# Editing a nanobody against a YcfA family protein

The target was a YcfA family protein from Methylobacterium.

Target sequence: MAPKQRSRKTRDVLSMLAKDGWFVARKGPGDHVQYKHPTKPGKVTVDGGASEIPTGTLHNIYRQAGWEW

Starting nanobody, numbered sequentially along the chain: QVQLQESGGGLVQAGGSLRLSCAASGRTSSIYFMGWFRQAPGKEREFVATIDWRDGSTYYTDSVKGRFTISRDNAKNTVYLQMNSLKPDDTAVYYCAADTEEDFDDSYRGGLAYWGQGTQVTVSS

This is the structural model for those sequences.
């Protein structure tokens, strides 16, 4: 697959987090799930109750995870 | 400060079982998370299984689902990892890790706050 494509599907974002080593550290309020990484700083918060993620929220997730947008 | 001590590692034949233990001591009152990670030679440390200390929810990496079970004894501040149907690919140093409520919101901290020294698990074919 030559070009990078940003999926807005929650399941795809969770799969990307898992592949990058992020794990569920705890659940927050309202179906939000909080991820930590064993060595990377910060945390990533994802609304596990939504099937798709708005683009602005997706951009924040990329920033939190340290991924290139 | 929290101290973590793993035990239960060893050498086992493929298909066998082991039970790891990790006891937390020190300032344990605000632990929200305990879990198991592993590192095979030449590989990065990877998530294995975690338990949310507040509600008991458990999470597993895909390669261990159905074979490994994480559990806890809150009175002893101890987490366990029951490992069944072990495979040579499970060979690694297994680390216990913990984090506290105070450390969770620390945006500049690299990773989890507390780690044990590790226990070797070797699965022979």
């Amino acid at each position: 697959m030559a070009p990078k494509q940003r999926s807005r599907k929650t399941r795809d974002v969770l799969s990307m987090l898992a592949k990058d080593g992020w794990f569920v550290a705890r659940k927050g309020p309202g179906d939000h799930v909080q991820y930590k990484h064993p060595t990377k700083p910060g945390k990533v918060t994802v609304d596990g109750g939504a099937s798709e993620i708005p683009t602005g929220t997706l951009h924040n997730i990329y920033r939190q995870a340290g991924w290139e947008w | 400060q929290v101290q973590l001590q793993e035990s239960g590692g060893g050498l086992v034949q493929a298909g066998g079982s082991l039970r790891l233990s990790c006891a937390a001591s020190g300032r344990t009152s605000s632990i929200y998370f305990m879990g198991w990670f592993r590192q095979a030679p030449g590989k990065e440390r990877e998530f294995v299984a975690t338990i949310d200390w507040r509600d008991g929810s458990t999470y597993y990496t895909d390669s261990v689902k159905g074979r490994f079970t994480i559990s806890r004894d809150n009175a002893k501040n101890t987490v366990y990892l029951q490992m069944n149907s072990l495979k040579p690919d499970d060979t690694a140093v297994y680390y216990c890790a913990a984090d506290t409520e105070e450390d969770f919101d620390d945006s500049y901290r690299g990773g989890l706050a507390y780690w044990g020294q590790g226990t070797q698990v070797t699965v022979s074919s």

All structures and outcomes described here were predicted by a model, and none was measured in an experiment.

## Trial 1: D105H and L112H

The D105H/L112H variant showed much poorer predicted binding than the starting design, which remained the reference. In CDR3, D105 had formed a salt bridge with target K43, while L112 had rested against target F23 and K36 and shared a backbone hydrogen bond with P38. The variant could not be placed reliably. Histidine supplies neither a negative charge nor a fully nonpolar surface, so either edit may have contributed.

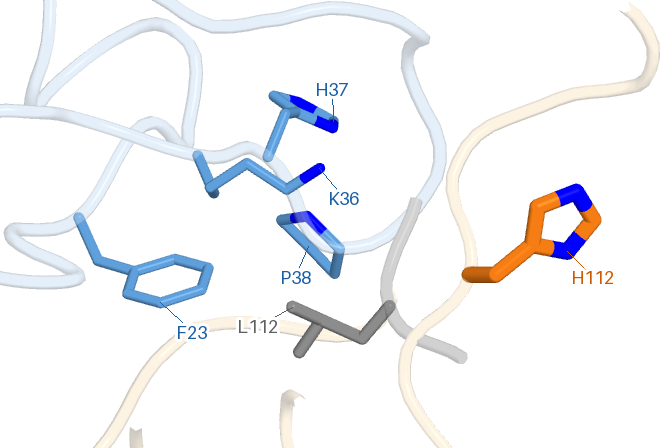
L112H is overlaid on the earlier pose near target F23, K36 and P38, with the old side chain gray, the new one orange and target residues blue. In every panel, a dashed line is a polar contact in that particular model; the description keeps to bonds found in a majority of the models.

## Trial 2: Y32K and Y59L

Binding after Y32K and Y59L was predicted to be weaker. Y32 in CDR1 had touched target A25 and R26, and Y59 in CDR2 had lain against target V24 and K27. No dependable pose emerged. A lysine may have been unwelcome beside this positively charged strand, but its effect could not be separated from that of Y59L.

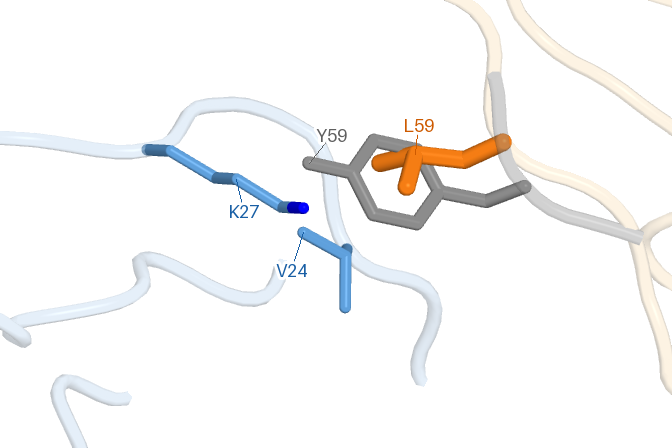
Y59L is shown beside target V24 and K27.

## Trial 3: F104Y, D105S and G111S

The predicted effect of F104Y, D105S and G111S on binding was roughly neutral, and these CDR3 edits were not kept. F104 had contacted target R26, Q34, K36 and K43; tyrosine retained the first two and hydrogen-bonded to Q34. S105 lost the bridge to target K43, S111 lost a backbone bond to target K40, and binder W115 left target P38. Those contacts may have been dispensable, or offset by the new bond.

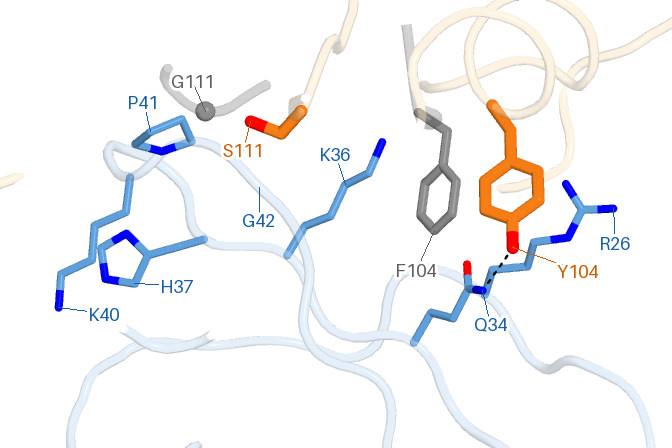
F104Y and G111S appear with target R26, Q34, K36 and K40.

## Trial 4: F33W and D99T

The F33W/D99T variant bound far more poorly in the model. F33 in CDR1 had leaned on target F23, whereas D99 in CDR3 had only grazed target K36. Crowding by tryptophan and loss of a negative charge near lysine were both plausible causes, but the pose was too uncertain to tell.

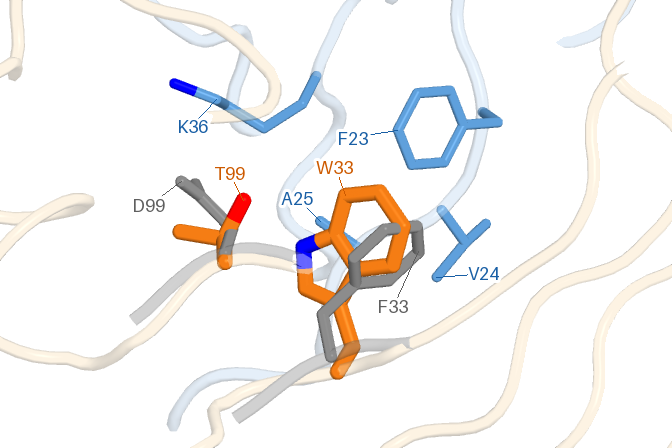
F33W and D99T are overlaid on the earlier pose near target F23, A25 and K36.

## Trial 5: E101G

Predicted binding after E101G was weaker. This CDR3 glutamate had formed a salt bridge with target R26, and glycine made no lasting contact. Because the edit came alone, it suggested that the charge pair was useful, though glycine may also have loosened the loop.

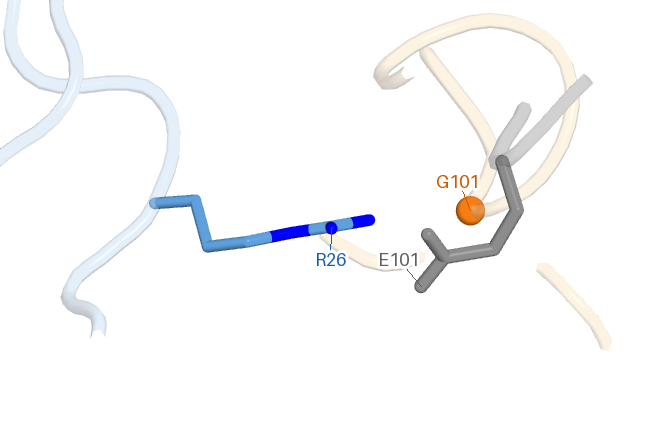
E101G is shown with target R26.

## Trial 6: F104Y and L112H

The computed effect of F104Y with L112H was strongly unfavorable. F104 had met target R26, Q34, K36 and K43, and L112 had met target F23 and K36, but the variant found no reliable placement. F104Y had appeared in a neutral combination, whereas L112H had now accompanied two large losses. Suspicion therefore fell on a polar ring beside target F23, although L112H was never tested alone.

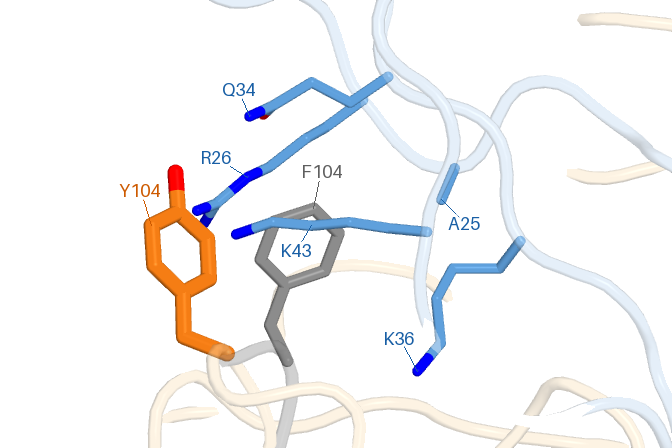
F104Y is overlaid on the earlier pose among target R26, Q34, K36 and K43.

## Trial 7: F104W

The F104W variant showed better predicted binding and became the reference. Tryptophan kept the contacts with target R26, Q34, K36 and K43 and added a backbone hydrogen bond to K43. Binder G111 gained a backbone bond to target K36, while D105 lost its bridge to target K43. The broader ring probably suited these long side chains, whose hydrocarbon stems and positive tips can both interact with an aromatic face.

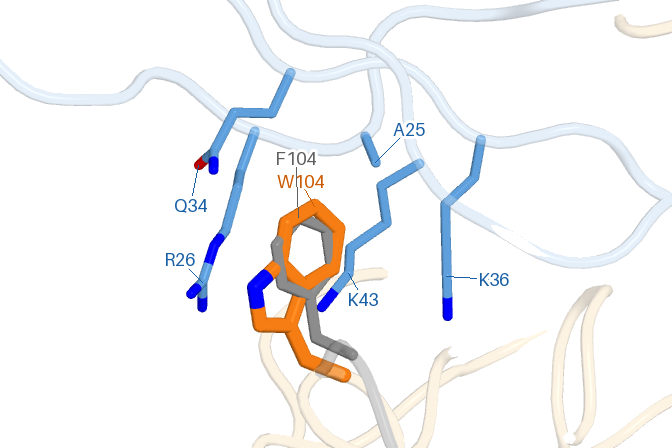
F104W is shown among target A25, R26, Q34, K36 and K43.

## Trial 8: G110P

Binding after G110P was computed to be weaker than that of the new reference. The CDR3 glycine had skimmed target K40, P41 and G42, and proline settled against target T39. That added contact did not explain the loss. Proline restricts the backbone, which may have been costly in this version of the loop.

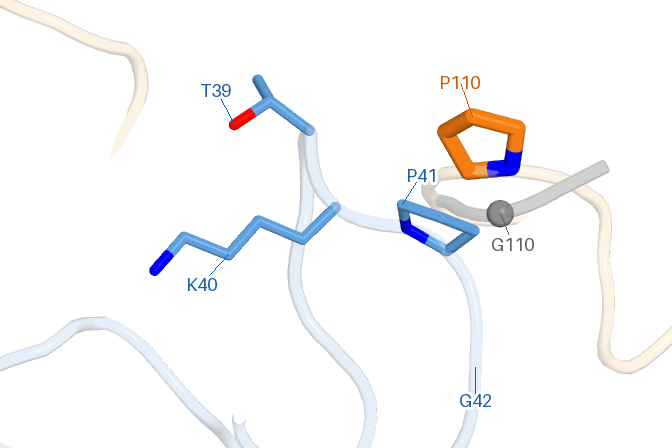
G110P appears beside target T39, K40, P41 and G42.

## Trial 9: Y32F

The predicted effect of Y32F was unfavorable. Without its hydroxyl, the ring stayed on target R26 but left A25. Binder T50 and W104 gained contacts with target F23 and A25, respectively, and D105 regained its bridge to target K43. However, S57 lost a hydrogen bond to target K27, and D99 lost a bridge to target K36. The losses may have outweighed the gains.

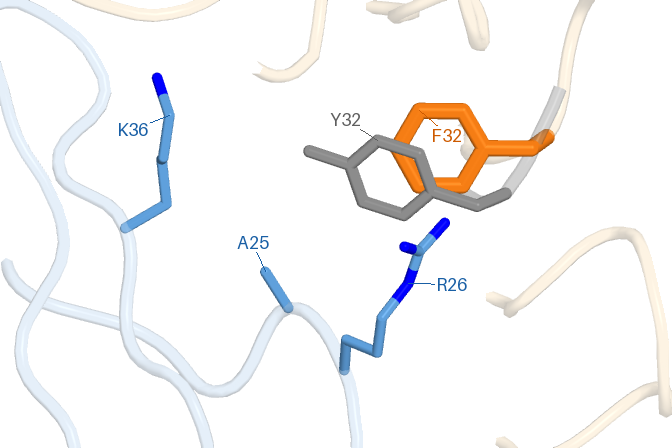
Y32F is shown with target A25, R26 and K36.

## Trial 10: Y32F, F33I and R109G

The Y32F/F33I/R109G variant showed better modelled binding, and all three edits joined the reference. F32 again touched only target R26, and I33 kept target A25 while giving up F23. In CDR3, G109 brushed target P41, where arginine had made no stable contact.

Framework E44 gained a hydrogen bond to target T39, D105 gained a backbone bond to target K36 as D99 lost its bridge there, and W104 traded packing on target K43 for A25. Since Y32F alone had hurt, its companions presumably compensated, perhaps by reducing bulk at position 33 or positive charge near a basic surface.

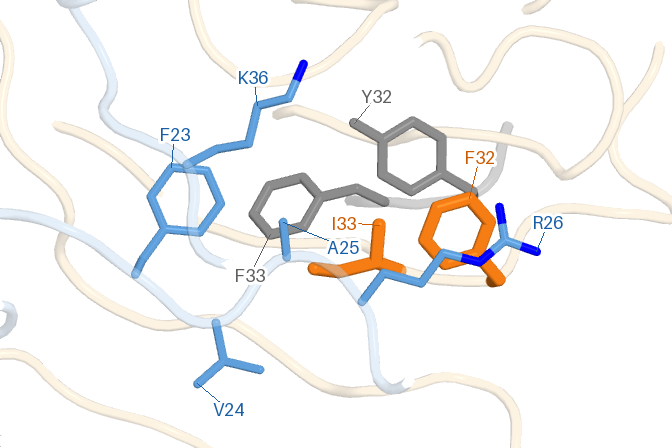
Y32F and F33I appear with target F23, A25, R26 and K36.

## Trial 11: F32L, I33T and G110E

Predicted binding after F32L, I33T and G110E was much weaker. L32 scarcely reached target R26, T33 replaced packing on target A25 with a hydrogen bond to its backbone, and E110 only skirted target K40 and P41. Binder T50, Y59 and D99 gained contacts, but E44 lost target T39, and D55 and S57 both lost target K27. The new interactions apparently could not make up for these losses and the reduced CDR1 packing.

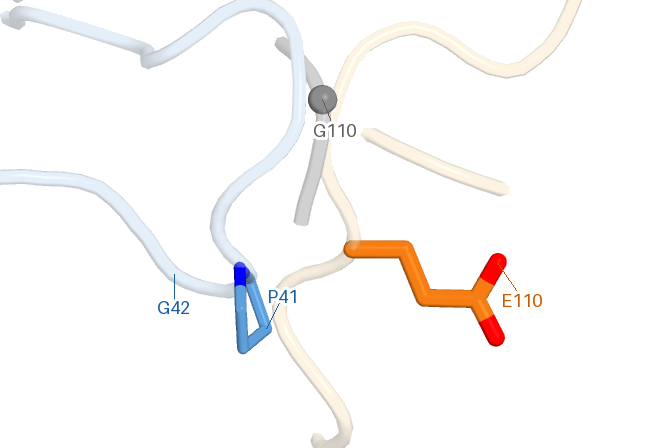
G110E is shown near target P41 and G42, with the old binder overlaid on the new pose.

## Trial 12: I33R

The modelled effect of I33R was strongly unfavorable. Isoleucine had sat against target A25, and the arginine variant had no trustworthy pose. A long, positive side chain probably fitted badly on a small nonpolar spot next to target R26.

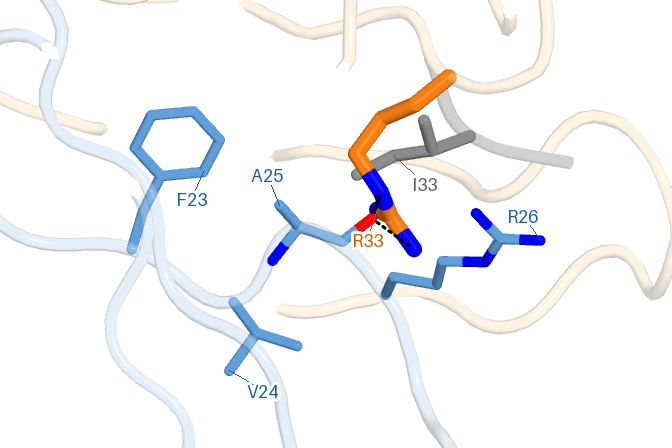
I33R is shown beside target F23, V24, A25 and R26.

## Trial 13: E101W

The E101W variant showed much poorer predicted binding. It removed the acid that had paired with target R26, and its placement was uncertain. Both a tiny and a bulky replacement had now fared worse than glutamate, pointing to a need for negative charge here.

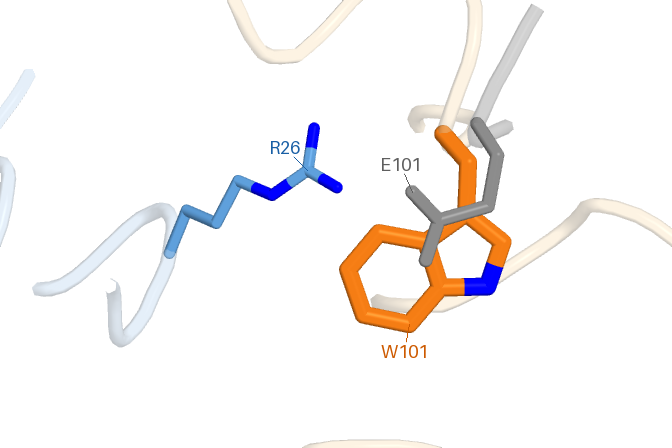
E101W is overlaid on the earlier pose beside target R26.

## Trial 14: F32R

Binding after F32R was predicted to be far weaker. Arginine still lay against target R26, but brought like charges together, and the pose shifted. Binder Y59, D99 and D105 gained contacts, while E44 lost target T39 and both R54 and D55 lost their bonds to target K27. Repulsion was a likely cause of the rearrangement.

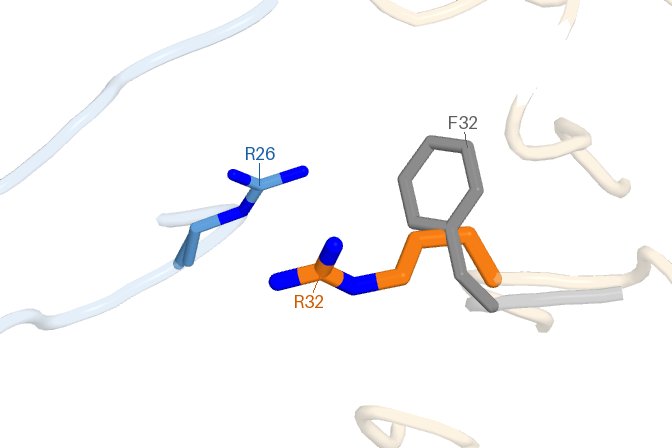
F32R is shown at target R26, with the old binder overlaid on the new pose.

## Trial 15: R54L and G110P

The predicted effect of R54L with G110P was favorable, and both entered the reference. R54 in CDR2 had bonded to the backbone of target K27 but sat near the like charge of R26; leucine made no persistent contact. P110 nestled against target T39, K40 and P41, in a loop that glycine had only brushed. W104 regained its packing and backbone bond with target K43, and Y108 gained a backbone bond to target G42, while binder D105 and D106 lost contacts.

G110P alone had hurt in trial 8. Relief of repulsion may have outweighed that cost, or the neighboring G109 may now have accommodated proline.

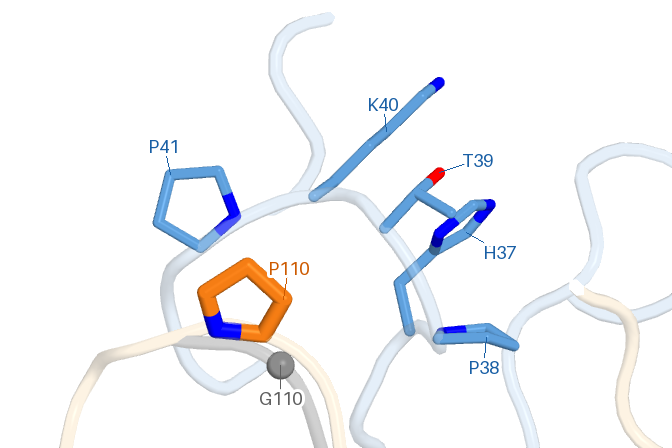
G110P appears with target H37, P38, T39, K40 and P41.

## Trial 16: S57D

The S57D variant showed much poorer computed binding. In CDR2, serine's hydrogen bond to target K27 became a salt bridge, but binder D55 lost its own bridge to that lysine. Although T50 gained a bond to the backbone of target V24, E44 and W104 lost hydrogen bonds to target T39 and K43, respectively. The second acid seemed to compete with the first for a single partner.

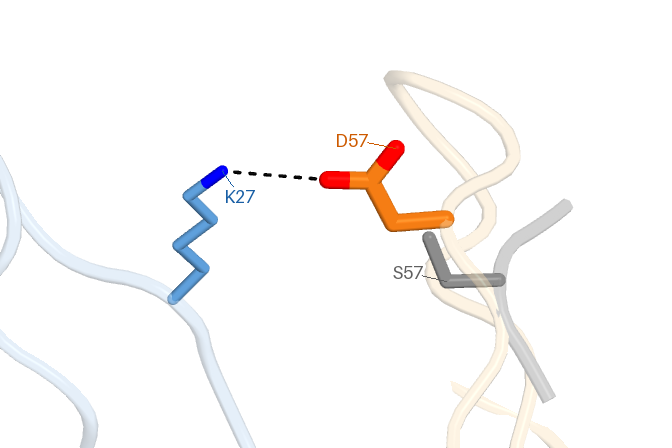
S57D is shown with target K27.

## Trial 17: T50V, D105S and P110W

Predicted binding after T50V, D105S and P110W was far weaker. T50 in CDR2 had touched target F23, D105 had hardly reached target K43, and P110 had fitted against target T39, K40 and P41. No reliable pose was found. Tryptophan may have disrupted the fit of the loop, but no edit could be singled out.

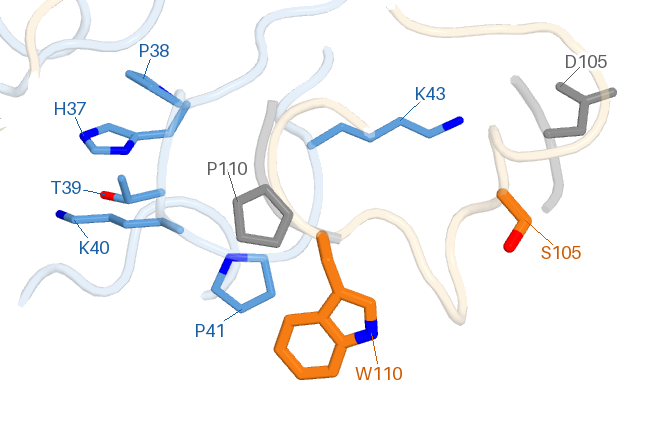
P110W and D105S appear with target T39, K40, P41 and K43.

## What the predictions favored

The best design came from trial 15. It carried Y32F, F33I, R54L, F104W, R109G and G110P, had a confidently modelled interface, and was predicted to bind far better than the start.

Final sequence: QVQLQESGGGLVQAGGSLRLSCAASGRTSSIFIMGWFRQAPGKEREFVATIDWLDGSTYYTDSVKGRFTISRDNAKNTVYLQMNSLKPDDTAVYYCAADTEEDWDDSYGPGLAYWGQGTQVTVSS

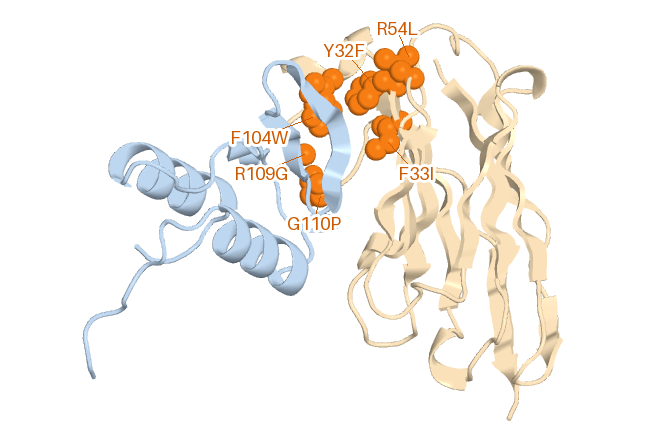
The final complex is shown with the target pale blue, the binder pale orange and the side chains that differ from the start as orange spheres.

On the target's strands, the predictions favored aromatic and nonpolar packing. Binder W104, the only edit to help on its own, spanned target A25, R26, Q34 and K36 and reached K43. An aromatic ring at position 32 met target R26, and a nonpolar residue at 33 met target A25. Binder F37, F47, T50 and L112 surrounded target F23, with Y59 on target V24.

They also favored well-placed polar partners: E101 for target R26, D55 and a neutral S57 for target K27, and E44 for target T39. Along the target's loop, binder Y108, G109 and G111 supplied backbone hydrogen bonds around P110, a proline that was favored only in a design also carrying R109G and R54L.

The predictions argued against arginine at binder positions 32 and 33, replacing E101, adding an acid at 57 and, less certainly, histidine at 112. Despite its many positive residues, this surface did not reward every added negative charge, and the favored design combined a few well-paired acids with broad nonpolar contact.